Researcher: The target is an acyl-CoA thioester hydrolase from Moraxellaceae: MRLMWTVQPAYIHQVIVNSTHQDEFGHTNNVAYLQWLEQAAWGHSNALGLDIAAYYRLGCGCVVRKHELNYRLPTYAGDELQIGTWISANDGKLSTTRDYQIIRVADGKTVLTGQTQFVTVDMKTGKPKRMPDEFISAYQVLSA
The starting nanobody, numbered sequentially, is: EVQLVESGGGLVQAGGSLRLSCVASGITGVLKFAAWYRQPPGNERDWVATIFSEFKFYADSVKGRFTVSRDNAKNTLYLQMNSLEPEDTATYYCWDIKRNIWGQGTLVTVSS

This is the structural model for those sequences.
């Protein structure tokens, strides 16, 4: 009945699975899930006022250090999914951790959980850089 | 299984031009965040140019002479080097910033 979020997400991205997301076995392919997670992450960042133009003005970017996904259940064309995301750690200096949970709306079951560790980098050199105050204030940690 | 392979280096006279290529294989998606670095003989690697999304950045020493670009269909990063100087002599490396993977380098030698 109610969707079972581990943490009330800071942002929810909605997707309807279609045939272009399917692999040769008729299941949603792993690349589709990664694309939806990125869309949720950017949706959250945009809603916080941290779009790509803001990153450019700040001279900073976030790059993936580690990406962990746990595939719990397959999904199929026609499934309605909610991708919830939130910040689970922010050290206020270099690294930010983002969590994900994907819920299938029809039965409320978790189909995927995930976590991405980001490192703040200098947009010019690509090397690690202390995150600006704007990242610290915007990417606030939520926990269960 | 992700690999970056640079090519296009060689010997060129001062004032000449070269175009370096960096071909990515085994990646999902494109080279969205990537940079060129160079290592002169006996020195540390120096930053040259970066593509970060649609933004391009250049070191002061190469600005106006070098151009970085990307062909997403070929998963290839380019560095067009014009008006080459002997000080540009170095091994040039491609770096996938997002995946933290370096190529093996291509040697550029600029003679007087």
């Amino acid at each position: 009945m109610r969707l079972m979020w581990t943490v009330q997400p800071a942002y929810i991205h909605q997707v309807i699975v279609n045939s272009t997301h399917q692999d040769e076995f008729g299941h949603t392919n792993n690349v589709a899930y990664l694309q939806w997670l990125e869309q949720a992450a950017w949706g959250h960042s945009n809603a916080l006022g941290l779009d790509i133009a803001a990153y450019y003005r700040l001279g900073c970017g976030c790059v993936v250090r580690k990406h962990e996904l746990n595939y719990r259940l397959p999904t199929y064309a026609g499934d309605e999914l909610q991708i919830g995301t939130w910040i689970s750690a922010n050290d206020g200096k270099l690294s930010t951790t983002r969590d994900y949970q994907i819920i299938r709306v029809a039965d409320g079951k978790t189909v995927l959980t995930g976590q991405t560790q980001f490192v703040t980098v200098d947009m010019k050199t690509g090397k690690p850089k202390r995150m600006p105050d704007e990242f610290i204030s915007a990417y606030q940690v939520l926990s269960a | 299984e992700v690999q970056l392979v640079e090519s296009g280096g060689g010997l060129v006279q001062a004032g000449g031009s070269l175009r370096l290529s960096c071909v990515a294989s085994g990646i999902t998606g494109v080279l969205k965040f990537a940079a060129w670095y160079r290592q002169p003989p006996g020195n540390e690697r120096d930053w040259v140019a970066t593509i970060f999304s649609e933004f391009k950045f250049y070191a002061d020493s190469v600005k106006g002479r070098f151009t970085v670009s990307r062909d997403n269909a070929k998963n290839t990063l380019y560095l067009q080097m014009n008006s080459l100087e002997p000080e540009d002599t170095a091994t040039y490396y491609c770096w996938d910033i997002k995946r933290n993977i370096w190529g093996q380098g291509t040697l550029v030698t600029v003679s007087s």

Modeller: All structures and binding effects here are predictions from modelled interfaces, not measurements.

Researcher: Should I expect the binder's Phe55 to Tyr to boost binding?

Modeller: No, expect a large decline. In CDR2, Phe55 rests against the target's helical Ile52 and Tyr56. Tyrosine adds only a hydroxyl, yet the variant has no reliable pose, so contacts cannot explain the drop.

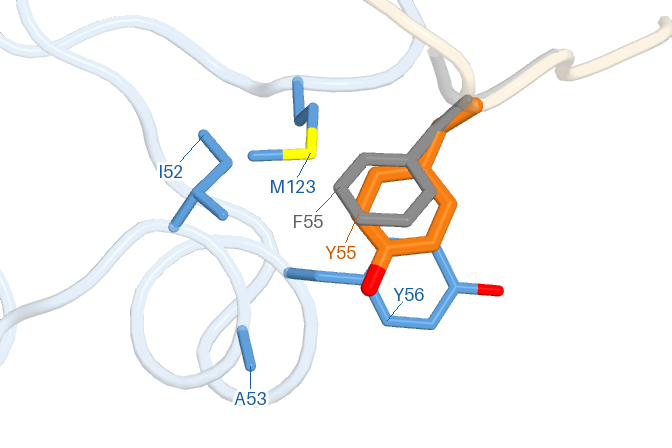
Phe55 to Tyr, overlaid on the earlier pose near target Ile52 and Tyr56, with the old side chain gray, the new orange and target residues blue. Each close-up shows one of several predicted models, with close polar atoms joined by dashes; the text follows the consensus of the predictions, so the two can differ.

Researcher: Does Phe33 to Leu with Asn100 to Arg bring about stronger binding?

Modeller: No, predicted binding weakens sharply. Phe33 in CDR1 only grazes target Val63, and Asn100 in CDR3 has no lasting partner. The variant finds no convincing placement, which those sparse contacts leave unexplained.

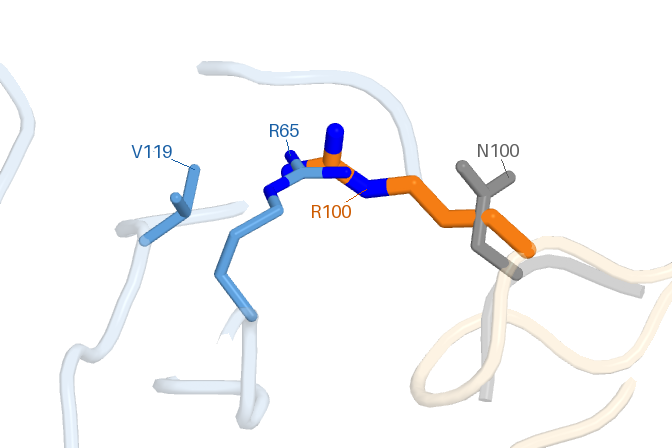
Asn100 to Arg, overlaid on the earlier pose near target Arg65 and Val119.

Researcher: Say whether combining Phe52 to Ile, Lys98 to Leu and Asn100 to Asp hurts or helps.

Modeller: It is predicted to hurt badly, leaving the docking uncertain. The binder's Phe52 in CDR2 lies on target Gly61 and Met123, and Lys98 in CDR3 on target Val64. Branched isoleucine may fit worse than a flat ring, but any of the three could be responsible.

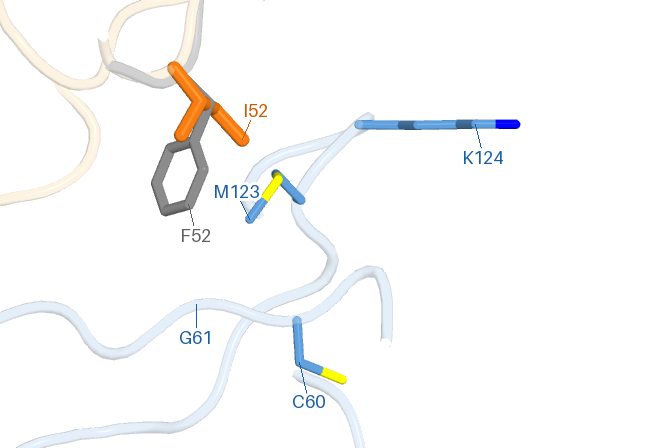
Phe52 to Ile, overlaid on the earlier pose near target Gly61 and Met123.

Researcher: Should Thr28 to Leu, Phe55 to Val and Ile97 to Thr together be considered a gain-of-binding variant?

Modeller: No, it loses much predicted binding and has no dependable pose. In the baseline, Thr28 brushes target Val31, Phe55 meets target Ile52 and Tyr56, and Ile97 covers target Gly126. Valine and threonine offer less nonpolar surface, a plausible but unisolated cause.

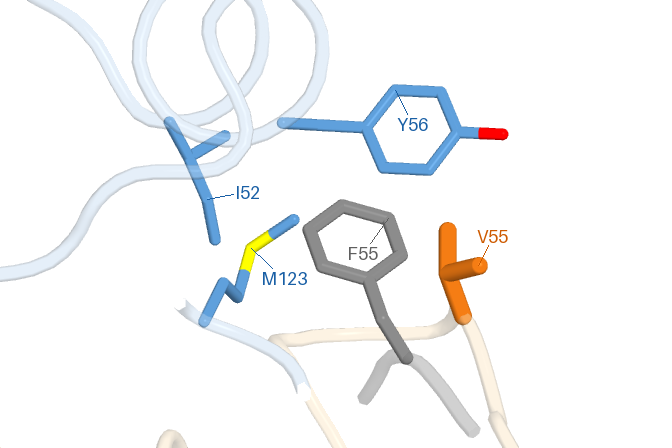
Phe55 to Val, near target Ile52, Tyr56 and Met123.

Researcher: Should I expect Thr50 to Leu to boost binding?

Modeller: No, expect a steep decline, with no settled pose. Thr50 in CDR2 sits against target Lys124 and hydrogen-bonds to its backbone. Leucine is bulkier and lacks the hydroxyl, suggesting that this target loop wants a small polar partner.

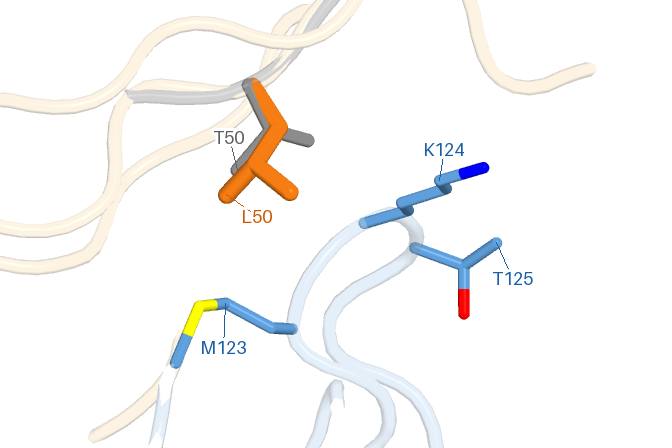
Thr50 to Leu, overlaid on the earlier pose near target Lys124 and Thr125.

Researcher: Does Lys98 to Asn strengthen binding?

Modeller: No, modelled binding weakens greatly, and placement becomes unreliable. Lys98 leans on Val64 in a target strand. Asparagine is short and polar, so it probably cannot replace lysine's long hydrocarbon stem.

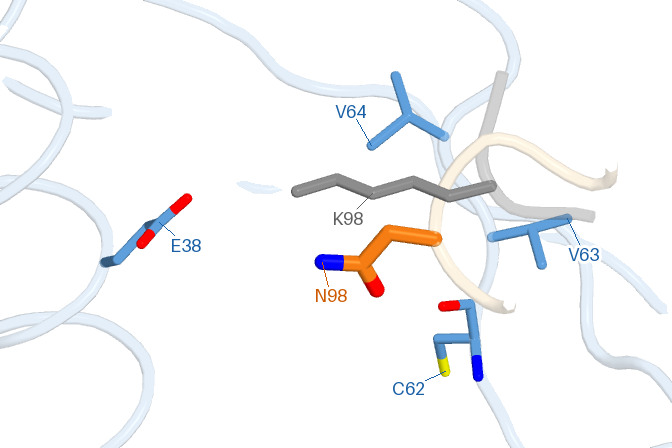
Lys98 to Asn, near target Glu38 and Val64.

Researcher: Say whether Phe52 to Tyr with Asn100 to His hurts or helps.

Modeller: It hurts heavily in the prediction, which yields no trustworthy pose. A hydroxyl may be unwelcome where the binder's Phe52 meets target Gly61 and Met123. Asn100 has no steady contact to lose, but histidine could still interfere.

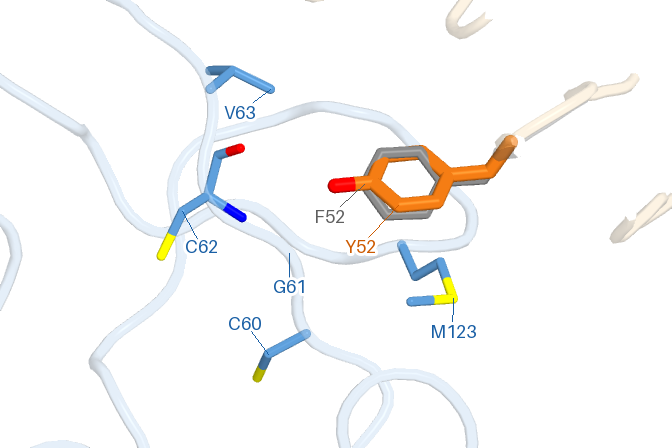
Phe52 to Tyr, overlaid on the earlier pose near target Gly61 and Met123.

Researcher: Should Phe52 to Asn with Phe57 to Asn count as a gain-of-binding variant?

Modeller: No, a large loss is predicted, without a clear docking. Both CDR2 rings touch target Met123, and Phe57 also reaches target Tyr56 and Lys124. Two small amides probably cover this largely hydrophobic patch poorly.

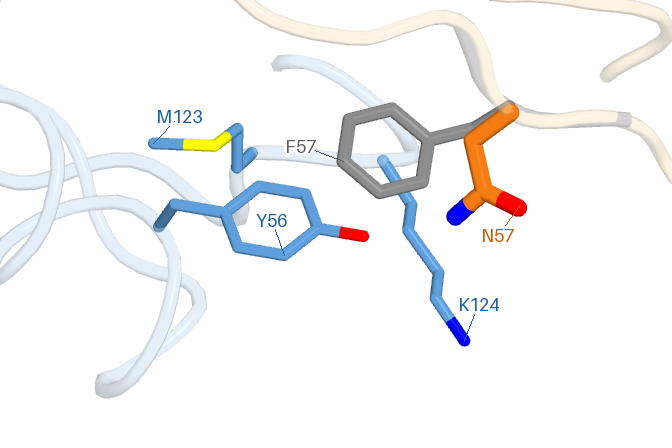
Phe57 to Asn, overlaid on the earlier pose near target Tyr56, Met123 and Lys124.

Researcher: Should I expect a boost from Phe33 to Arg, Phe55 to Lys and Lys98 to Gln?

Modeller: No, expect a major decline and no firm pose. The original residues touch target Val63, Ile52 and Tyr56, and Val64, respectively. Charged or polar replacements may suit these greasy neighbours poorly, though their effects cannot be separated.

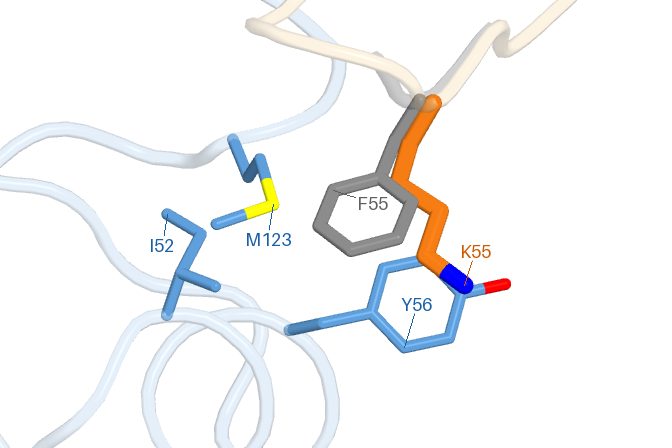
Phe55 to Lys, overlaid on the earlier pose near target Ile52 and Tyr56.

Researcher: Do Gly26 to Leu, Phe55 to Tyr and Lys56 to Thr bring about stronger binding?

Modeller: Yes, stronger binding is predicted, and this becomes the baseline. The binder's Tyr55 keeps phenylalanine's contacts, while positions 26 and 56 have no steady ones before or after. The pose shifts: Phe33 gains target Gly61, Val121 and Met123, Phe52 leaves Gly61, and Tyr37 and Trp95 leave target Lys127. Since Phe55 to Tyr fares badly alone, its effect evidently depends on the accompanying substitutions.

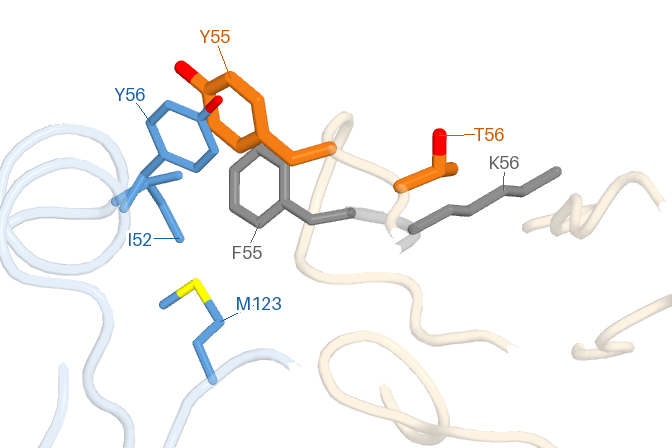
Phe55 to Tyr and Lys56 to Thr, near target Ile52, Tyr56 and Met123.

Researcher: Say whether Phe52 to Met with Tyr55 to Phe hurts or helps.

Modeller: It is expected to hurt severely, leaving no credible pose. The binder's Phe52 now nestles against target Ile52, Tyr55 and Met123, and its Tyr55 against target Ile52 and Tyr56. Flexible methionine may fill that space less well, though the reversion at 55 could also matter.

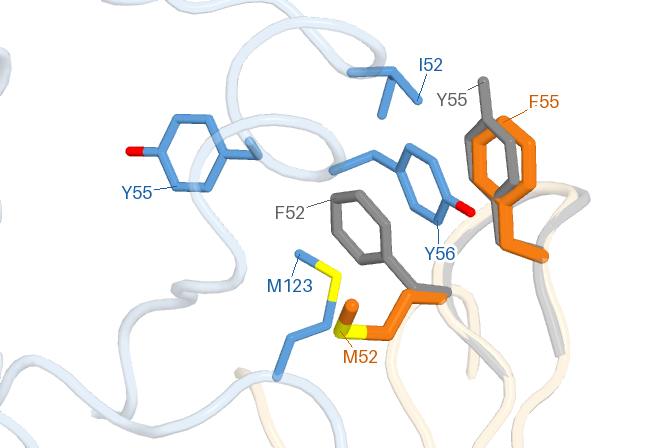
Phe52 to Met and Tyr55 to Phe, overlaid on the earlier pose near target Ile52, Tyr55, Tyr56 and Met123.

Researcher: Should Phe33 to Gly with Phe52 to Trp be considered a gain-of-binding variant?

Modeller: No, predicted binding falls steeply and the placement is unresolved. Glycine removes the ring covering target Gly61, Val121 and Met123, while tryptophan may crowd the neighbouring patch. Either could account for it.

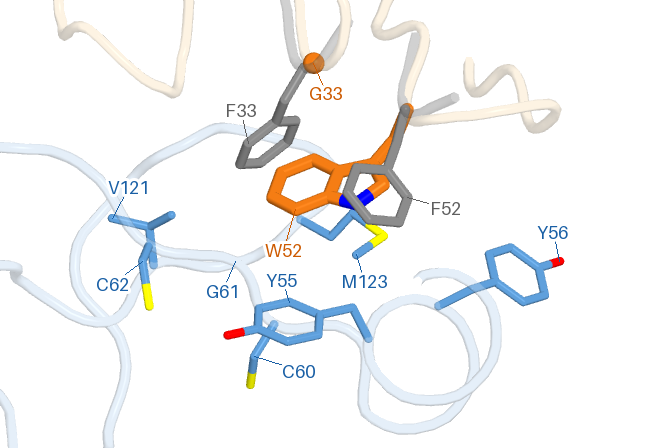
Phe33 to Gly and Phe52 to Trp, overlaid on the earlier pose near target Gly61, Val121 and Met123.

Researcher: Should I expect Lys98 to Tyr to boost binding?

Modeller: Yes, a boost is likely, and it is carried forward. In the baseline, Lys98 makes a backbone-to-backbone hydrogen bond with target Val64. Tyrosine keeps that bond and adds packing against target Val64 and Phe118. As the sole substitution it earns the credit, probably through its ring burying nonpolar surface.

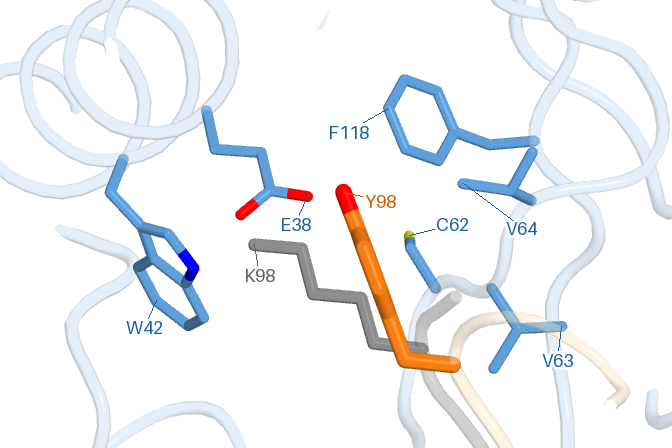
Lys98 to Tyr, near target Val64 and Phe118.

Researcher: Does Leu26 to Gly with Tyr98 to Lys strengthen binding?

Modeller: No, computed binding weakens greatly, with no stable placement. Lysine gives up the ring against target Phe118. Yet the previous baseline docks with Lys98 and differs from this variant only by Leu26. That CDR1 leucine therefore seems important, although its faint touch on target Val31 hardly explains why.

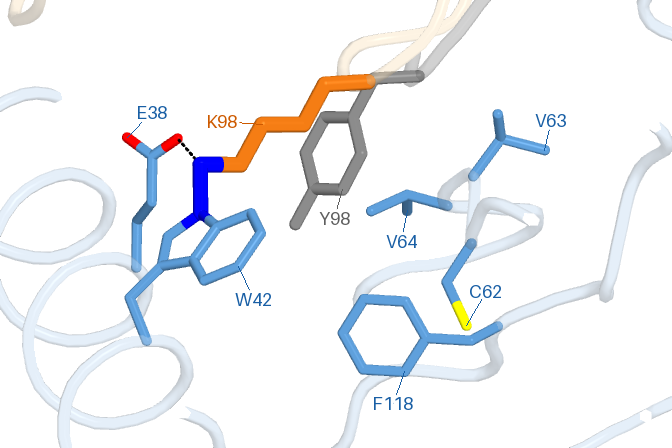
Tyr98 to Lys, near target Val64 and Phe118.

Researcher: Say whether Ile27 to Val with Tyr98 to Phe hurts or helps.

Modeller: It helps in the prediction and becomes the baseline. Val27 retains isoleucine's contact with target Val31. Phe98 keeps the Val64 backbone bond and Phe118 contact, but packs against target Glu38 instead of Val64. Elsewhere, Asn100 gains a hydrogen bond to the Val64 backbone, and Lys32 reaches target Ile52 as the binder's Tyr55 leaves it. Dropping the hydroxyl may let the ring settle better, but Val27 could contribute.

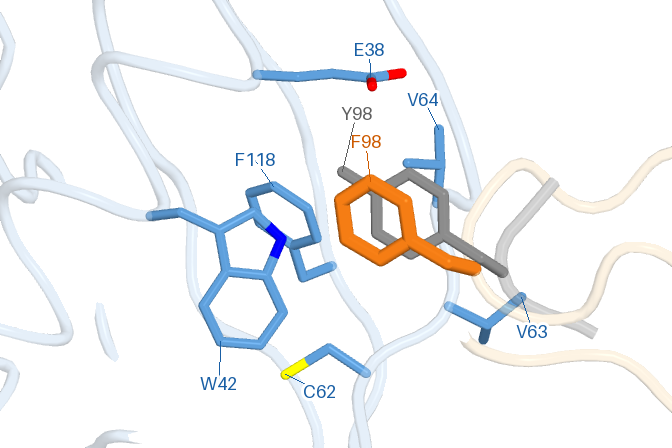
Tyr98 to Phe, near target Glu38, Val64 and Phe118.

Researcher: Should Phe98 to Leu be considered a gain-of-binding variant?

Modeller: No, it loses a great deal of predicted binding. Leucine preserves the backbone bond to target Val64 and touches Phe118, but misses Glu38, and the binder's Lys32 parts from target Ile52. Hydrophobicity alone seems insufficient here without a ring's breadth.

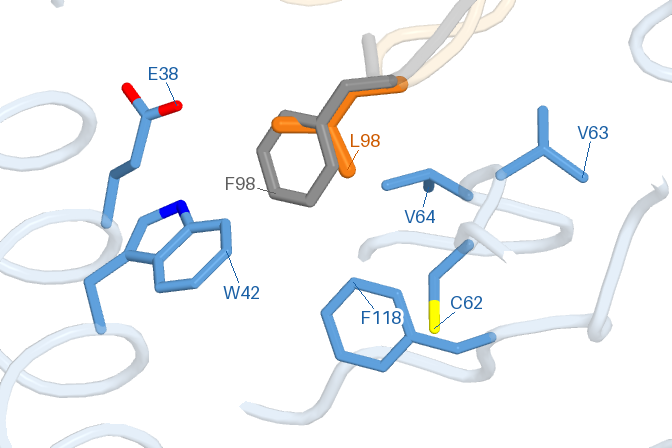
Phe98 to Leu, near target Glu38, Val64 and Phe118.

Researcher: Should I expect a boost from Thr50 to Phe, Phe98 to Ile and Asn100 to Ser?

Modeller: No, expect a sharp decline and an uncertain pose. The variant removes Thr50's hydroxyl beside target Lys124, the ring against target Glu38 and Phe118, and the asparagine touching target Val63 and bonding to Val64. The first two echo earlier single-substitution losses, but blame cannot be apportioned.

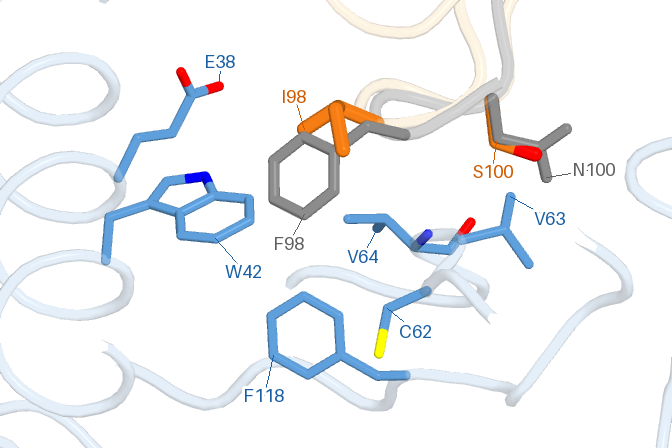
Phe98 to Ile and Asn100 to Ser, overlaid on the earlier pose near target Val63, Val64 and Phe118.

Researcher: Does Tyr55 to Trp bring about stronger binding?

Modeller: No, predicted binding weakens markedly. Tryptophan still rests on target Tyr56, but the binder's Lys32 loses target Ile52. The larger ring may nudge the binder aside, though so small a contact change does not fully explain the drop.

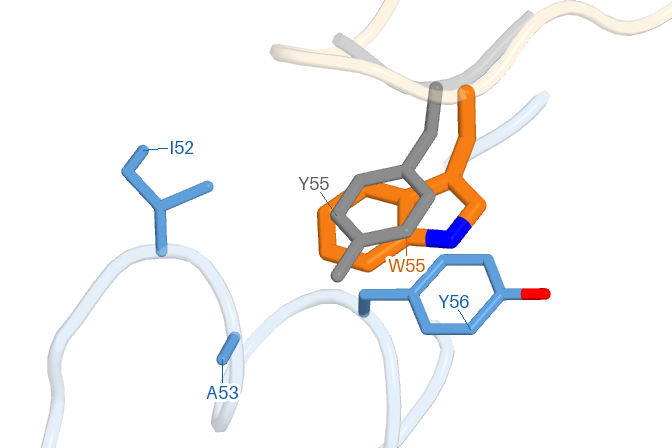
Tyr55 to Trp, near target Ile52 and Tyr56.

Researcher: Which design is best overall?

Modeller: The one carrying Leu26, Val27, Tyr55, Thr56 and Phe98. It has a confidently modelled interface and is predicted to bind far better than the start: EVQLVESGGGLVQAGGSLRLSCVASLVTGVLKFAAWYRQPPGNERDWVATIFSEYTFYADSVKGRFTVSRDNAKNTLYLQMNSLEPEDTATYYCWDIFRNIWGQGTLVTVSS

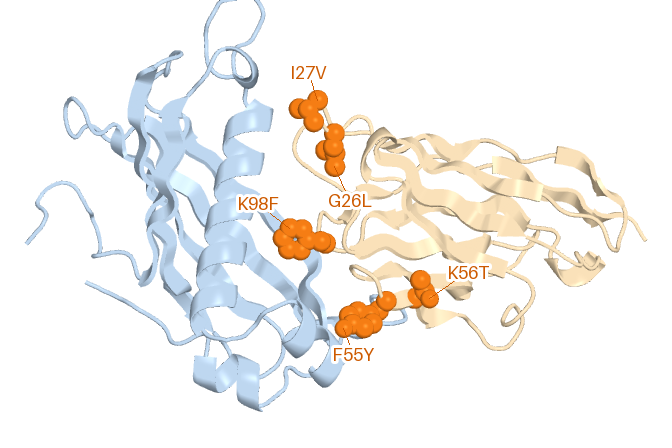
The final complex, with the target pale blue, the binder pale orange and side chains that differ from the start as orange spheres.

Researcher: What does this target want from a binder?

Modeller: The predictions favor aromatic packing supported by hydrogen bonds to the target's backbone. The binder's Phe33, Phe52 and Phe57 surround target Met123, while its Tyr55 meets target Tyr56. Position 98 prefers a ring against target Phe118, with phenylalanine in the best design.

Binder residues Phe98 and Asn100 bond to the backbone of target Val64, and Arg99 forms a salt bridge with target Glu38. Thr50 and framework residues Trp47 and Tyr37 hold the backbone of target Lys124 and Thr125, with position 50 apparently needing a small polar side chain. In CDR1, Val27 and Thr28 meet target Val31, and Leu26 seems worth keeping despite little contact.

The predictions argue against bulky hydrophobes at 50, small or branched residues at 98, and tryptophan at 55. Every variant replacing Phe33 or Phe52 also fares poorly, though always alongside other substitutions.